The nanobody in this tutorial covers a patch made of a β-strand, a helix and neighbouring loops on a DUF2007 domain-containing protein from a Flavobacteriales bacterium.

Target sequence: MGNWTLIFSAGSPHEAEMVRGRLEEHGINAVVMDQGSRLYPPLADVGVYVEPDHAVRAMHILRNSSEA

Starting nanobody: QVQLVESGGGVVQTGDSLMLSCTVSGHSVSRLSAGWFRQTPRKQREFVAAISALDGSTIYGNSVKGRFTVSRDNAKNMVYLRMNSLKPEDTAVYFCAVTNLVEVTDEDESYFSYWGQGTQVTVSS

Structure prediction before any mutation:
Amino acid sequence: MGNWTLIFSAGSPHEAEMVRGRLEEHGINAVVMDQGSRLYPPLADVGVYVEPDHAVRAMHILRNSSEA
Amino acid sequence: QVQLVESGGGVVQTGDSLMLSCTVSGHSVSRLSAGWFRQTPRKQREFVAAISALDGSTIYGNSVKGRFTVSRDNAKNMVYLRMNSLKPEDTAVYFCAVTNLVEVTDEDESYFSYWGQGTQVTVSS
Repeated sequence: MGNWTLIFSAGSPHEAEMVRGRLEEHGINAVVMDQGSRLYPPLADVGVYVEPDHAVRAMHILRNSSEA
Repeated sequence: QVQLVESGGGVVQTGDSLMLSCTVSGHSVSRLSAGWFRQTPRKQREFVAAISALDGSTIYGNSVKGRFTVSRDNAKNMVYLRMNSLKPEDTAVYFCAVTNLVEVTDEDESYFSYWGQGTQVTVSS
């Protein structure tokens, strides 16, 4: 986990898991982690991280609209 | 739910400056990448400027580079577009948009998931 890079900042755990699922459908491993917030639970600040080599492709997949 | 409201539009003269504001609610602007687009009746929506969440880097459309500046104020949860040296061809409806992606590296609208309703800017000769 130490070298993985943030690509998407979700407002909820549900949103983050949906993004992770979409990345996995395209063969990209992703992890969902709290973005360093030390505050629990009223602050949902959840990051989606991928390996650095996949960052550009992951962000391209997550862009709007192309998957119909 | 993320909501965006633009303000600051109006009628100005060629050469004037104007600052547009975008009030963001429902999410912290510090975690969002933001952009500005503009639309005239006969053209596709044109990219104006964007600022990335991750490092605050900015990109500009060629027609506005050097004249416009995008910025944000995290404490007020706002995004700004300062427009200097306005020309008649800058006349358009200006839209604020945001994305949960941490970077915006090109002019593609597909980055942006949330859009405001727009504010009119009219530049008279």

Residues are numbered sequentially along each chain, not by an antibody scheme. Every structure and outcome here is a model's prediction, not an experimental finding.

Initially, the binder's CDR3 runs along target strand residues L6 to S9 and reaches the target's M59, L62, R63 and N64. CDR1 meets target A10, G11 and D45. All substitutions are in the binder, and each mutant is compared with its parent, the best design so far.

## Mutant 1

Q: What do R31K, Y111P and F112S do together?

A: They are predicted to destabilize the complex severely. In the parent, R31 forms a salt bridge with target D45, Y111 hydrogen-bonds to and rests against target R63, and F112 grazes target N64. The mutant has no reliable pose, so no individual loss can be traced.

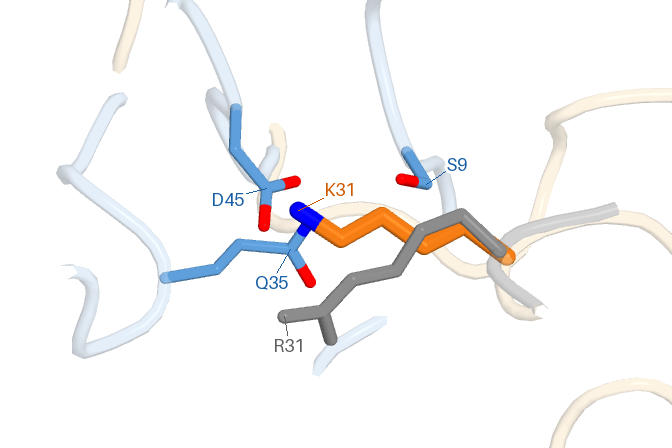
R31K overlaid on the parent's pose near target S9, Q35 and D45, with the old side chain gray, the new one orange and target residues blue. The close-ups each come from a single predicted structure, whose polar contacts are dashed; the text counts only contacts that most of the models share.

## Mutant 2

Q: How does Y111D fare alone?

A: It is expected to be a much weaker binder. Aspartate could in principle pair with target R63, but the model cannot place this mutant confidently. Negative charge apparently does not replace tyrosine's broad ring and hydroxyl.

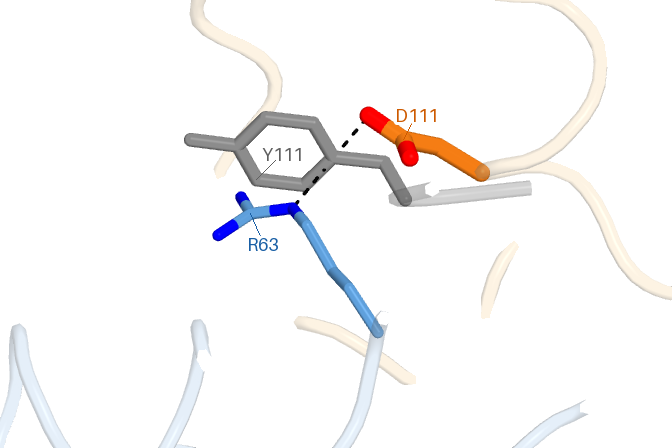
Y111D beside target R63.

## Mutant 3

Q: What follows from V102I, E103V and D106K?

A: The mutant underperforms badly in silico, with no dependable pose. V102 originally touches target L6, I7 and F8, E103 meets target M59, and D106 forms a salt bridge with target R63. Crowding the strand or reversing the charge could each contribute.

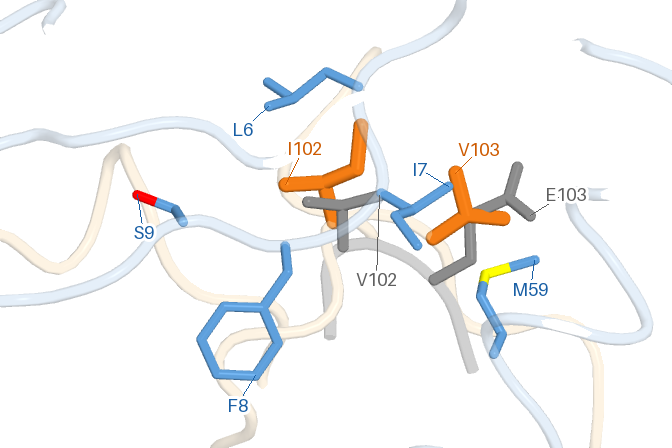
V102I and E103V with target L6 to S9 and M59.

## Mutant 4

Q: What about R31W, D108G and Y111F?

A: These are predicted to weaken binding. W31 trades the salt bridge with target D45 for contact with target L6 and Q35. G108 loses its salt bridge to target R63, while F111 still touches R63 without hydrogen-bonding. The lost polar links probably outweigh new contacts from binder H27 and L54.

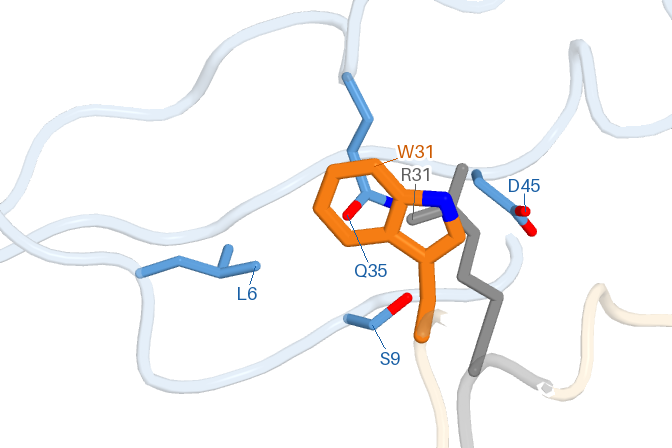
R31W among target L6, S9, Q35 and D45.

## Mutant 5

Q: How does the complex respond to V102L, Y111N and F112H?

A: Predicted binding is far weaker. Leucine changes the shape facing the target strand, asparagine removes the ring beside target R63, and histidine alters a marginal contact with target N64. Without a trustworthy pose, their effects stay entangled.

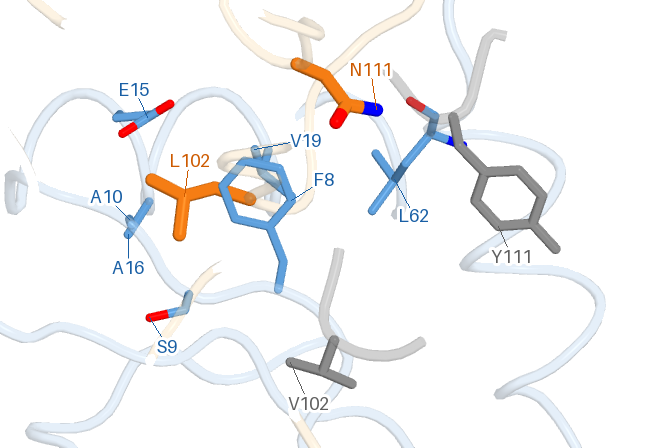
V102L and Y111N overlaid on the parent's pose, with target residues including F8, S9 and L62.

## Mutant 6

Q: What does Y111R do by itself?

A: It is predicted to destabilize the complex greatly, and no convincing pose emerges. Repulsion from target R63 is conceivable, but aspartate fares poorly too, making loss of tyrosine the simpler explanation.

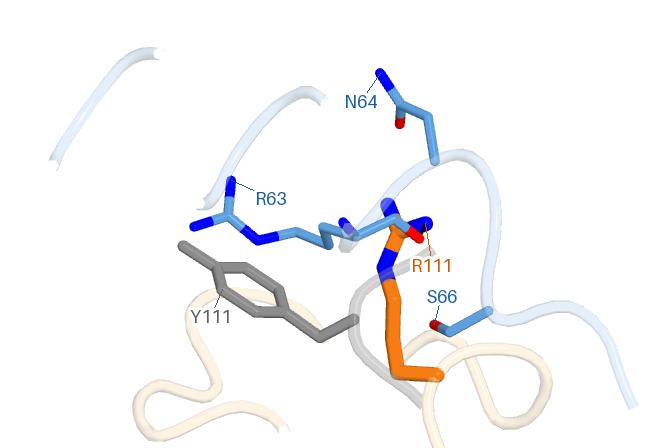
Y111R near target R63, N64 and S66.

## Mutant 7

Q: And if T105V and S113L accompany Y111R?

A: Again, a much weaker binder is expected, with an uncertain pose. In the parent, T105 has no steady target contact and S113 only brushes target N64. Y111R alone causes a large loss, so we learn little about its companions.

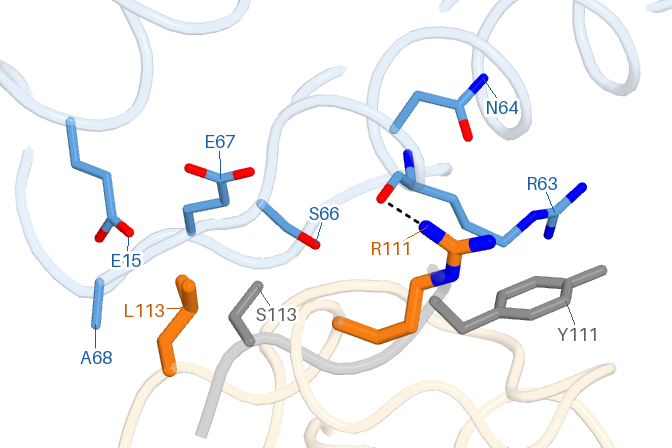
Y111R and S113L with target residues including E15, R63 and N64.

## Mutant 8

Q: Where do S110L, Y111G and Y114L lead?

A: This mutant underperforms in silico. L110 still touches target R63 but loses serine's backbone hydrogen bond with target N64. G111 replaces tyrosine's contacts with a backbone hydrogen bond to R63, and L114 drops a faint contact with target E15. Binder D106 gains contact with R63. A pose can therefore survive without the ring, perhaps through glycine's flexibility.

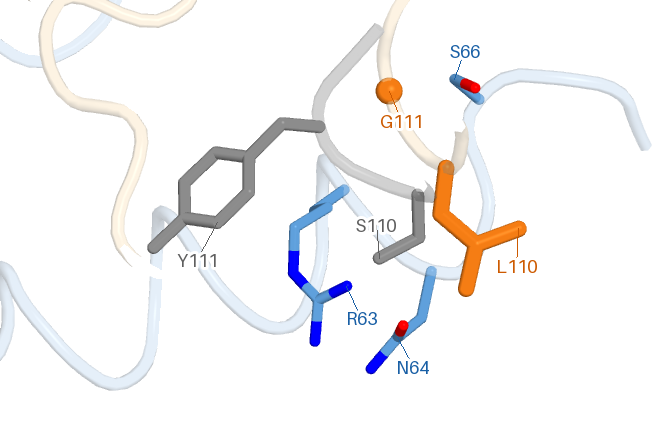
S110L and Y111G near target R63, N64 and S66.

## Mutant 9

Q: What is the effect of V102Y?

A: It is predicted to weaken binding sharply. Tyrosine keeps the backbone hydrogen bond with target I7 and touches target L6 and I7, but loses valine's contact with target F8. Binder H27 gains a hydrogen bond to target S9, yet compact, strand-favoring valine seems the better fit.

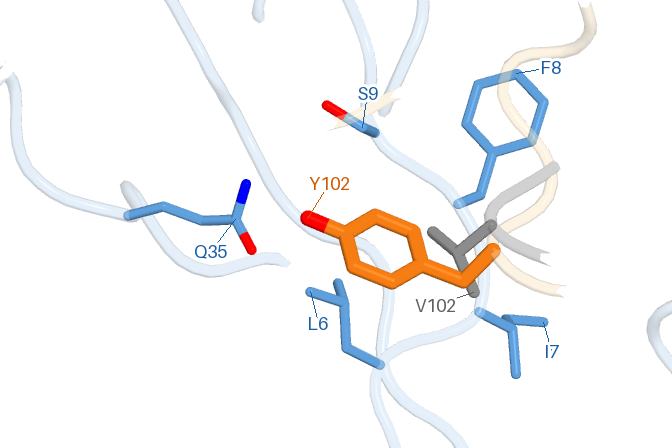
V102Y alongside target L6 to S9 and Q35.

## Mutant 10

Q: How do T99I, N100Q and S110D perform?

A: They underperform heavily in silico, leaving the pose unresolved. In the parent, N100 hydrogen-bonds to the backbone of target S9, S110 to that of target N64, and T99 makes no stable target contact. The cause cannot be isolated here.

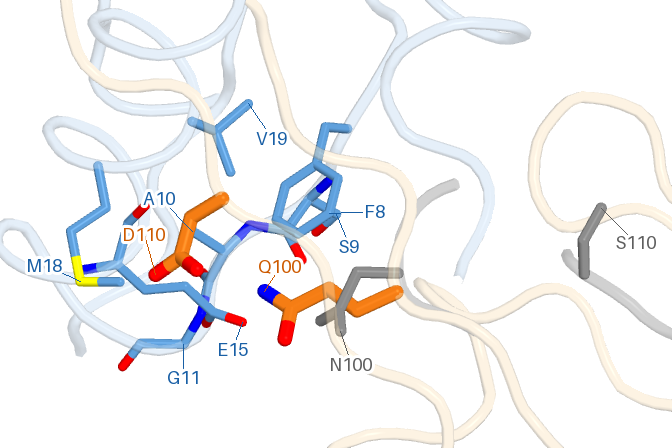
N100Q and S110D overlaid on the parent's pose, with target residues including F8, S9 and E15.

## Mutant 11

Q: What happens with D108Y?

A: The mutant is predicted to bind far more weakly. Tyrosine still lies against target R63, but being neutral it cannot keep aspartate's salt bridge. Contact alone seems insufficient here.

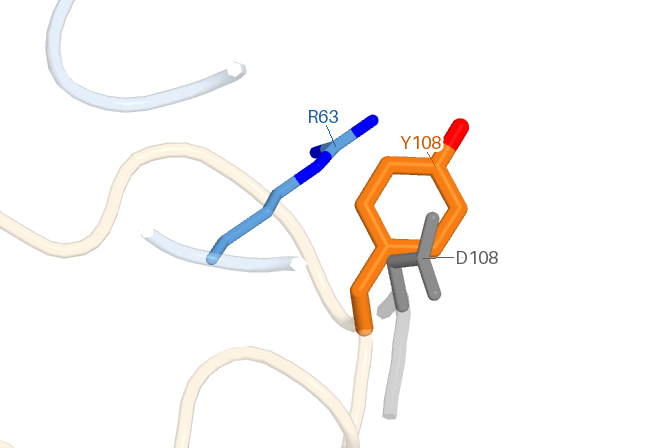
D108Y beside target R63.

## Mutant 12

Q: How does D108E compare with the parent?

A: It is expected to be a weaker binder. Glutamate retains the charge and touches target R63, yet the salt bridge disappears. Its extra methylene probably misplaces the carboxylate.

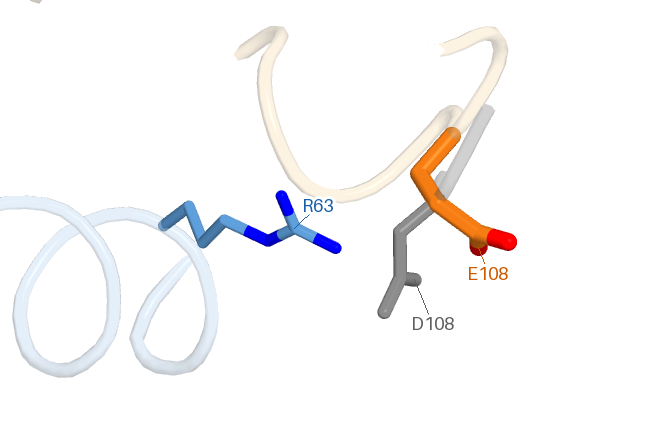
D108E beside target R63.

## Mutant 13

Q: What comes of N100Q, T105P and S110D?

A: This mutant outperforms the parent in silico and replaces it. Q100 keeps the hydrogen bonds to target S9 and reaches target E15 with another. P105 adds nonpolar contact with target M59. D110 keeps its backbone bond to target N64 and touches that residue more. Meanwhile, L101 loses contact with target R63, and D106 loses its salt bridge there.

Mutant 10 shares two of these substitutions, so the difference lies in adding T105P, omitting T99I, or both. Proline may also stiffen the loop usefully.

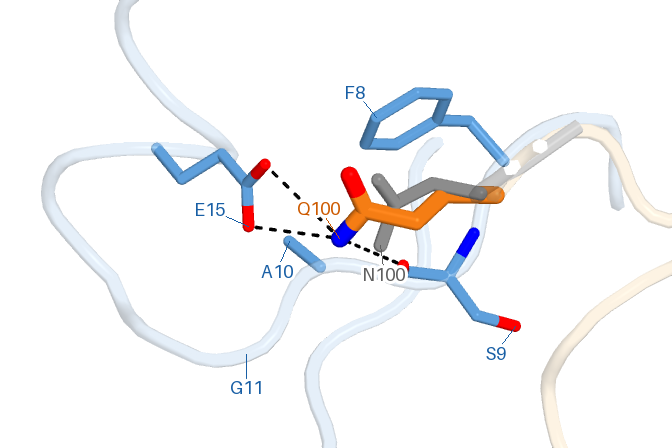
N100Q with target F8 to G11 and E15.

## Mutant 14

Q: What do R31N, Y111Q and Y114F do to this parent?

A: They are predicted to destabilize the complex substantially. N31 turns the salt bridge with target D45 into a hydrogen bond, Q111 still touches target R63, and F114 loses a slight contact with target E15. The pose shifts: binder H27 gains contacts, while L101 leaves target M59 and D110 leaves R63. No single substitution can be blamed.

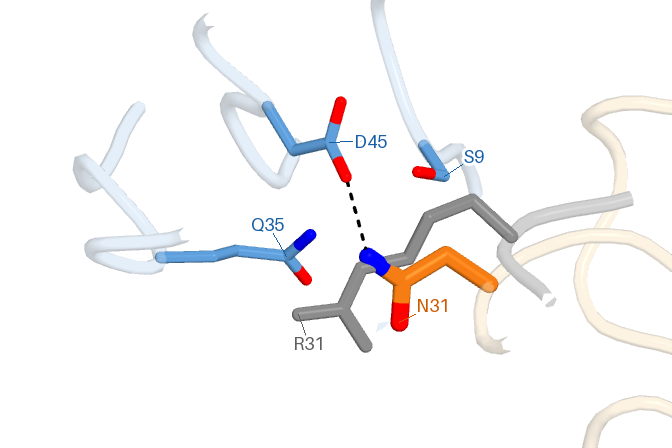
R31N near target S9, Q35 and D45.

## Mutant 15

Q: What does the charge reversal D110R do?

A: It is predicted to strengthen binding, and becomes the parent. Arginine rests against target R63 despite their like charges. It keeps the backbone bond with target N64 and adds a second hydrogen bond from its own backbone, while binder F112 and S113 also gain bonds to N64. This network plausibly outweighs any repulsion.

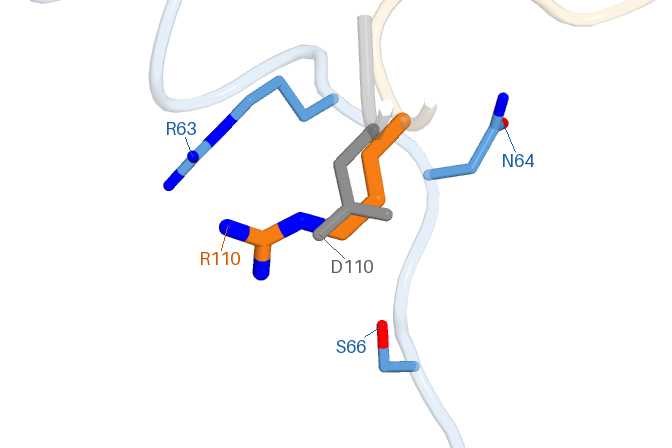
D110R near target R63, N64 and S66.

## Mutant 16

Q: What results from Q100R, L101F and R110S?

A: A far weaker binder is expected. R100 upgrades the hydrogen bond with target E15 to a salt bridge, and F101 adds target R63 to leucine's contacts with F8, M59 and L62. However, S110 merely touches R63, and positions 110, 112 and 113 all lose their bonds to target N64. That loss may dominate, though the substitutions are not separated.

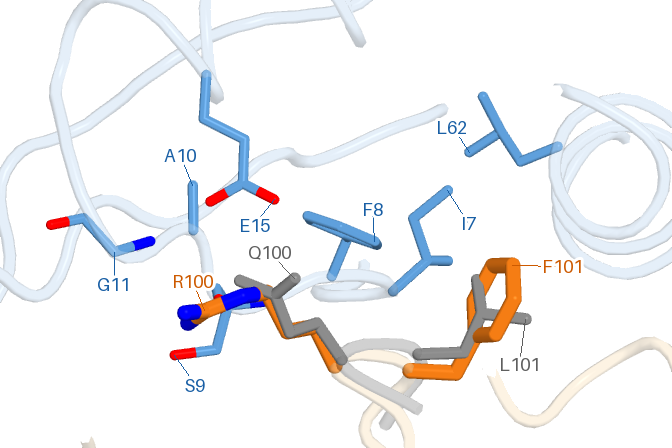
Q100R and L101F with target residues including F8, S9, E15 and L62.

## What this target wants

Mutant 15 is the best design overall. It carries N100Q, T105P and S110R relative to the start, is predicted to bind much more tightly, and has a confidently modelled interface.

Final sequence: QVQLVESGGGVVQTGDSLMLSCTVSGHSVSRLSAGWFRQTPRKQREFVAAISALDGSTIYGNSVKGRFTVSRDNAKNMVYLRMNSLKPEDTAVYFCAVTQLVEVPDEDERYFSYWGQGTQVTVSS

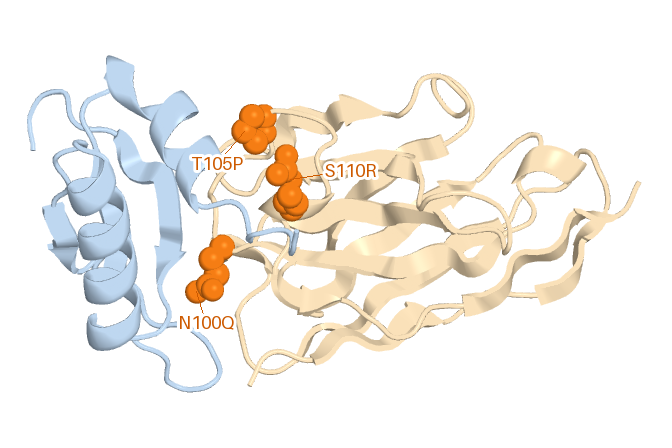
The final complex, with the target pale blue, the binder pale orange and side chains that differ from the start as orange spheres.

Along the target strand, the predictions favor backbone pairing from binder positions 100 and 102, with compact valine at 102. The best design also uses Q100 to reach target E15, L101 and P105 to cover the nonpolar surface around target M59, and R31 to pair with target D45. These choices are not tested singly.

Around target R63 and N64, the predictions favor aspartate at 108 for its salt bridge, tyrosine at 111, and arginine at 110, which comes with added hydrogen bonds to N64. They disfavor a bulky ring at 102, a longer acid or an aromatic at 108, and either charge at 111. Avoid choosing by charge alone: reach and backbone fit appear to matter as much.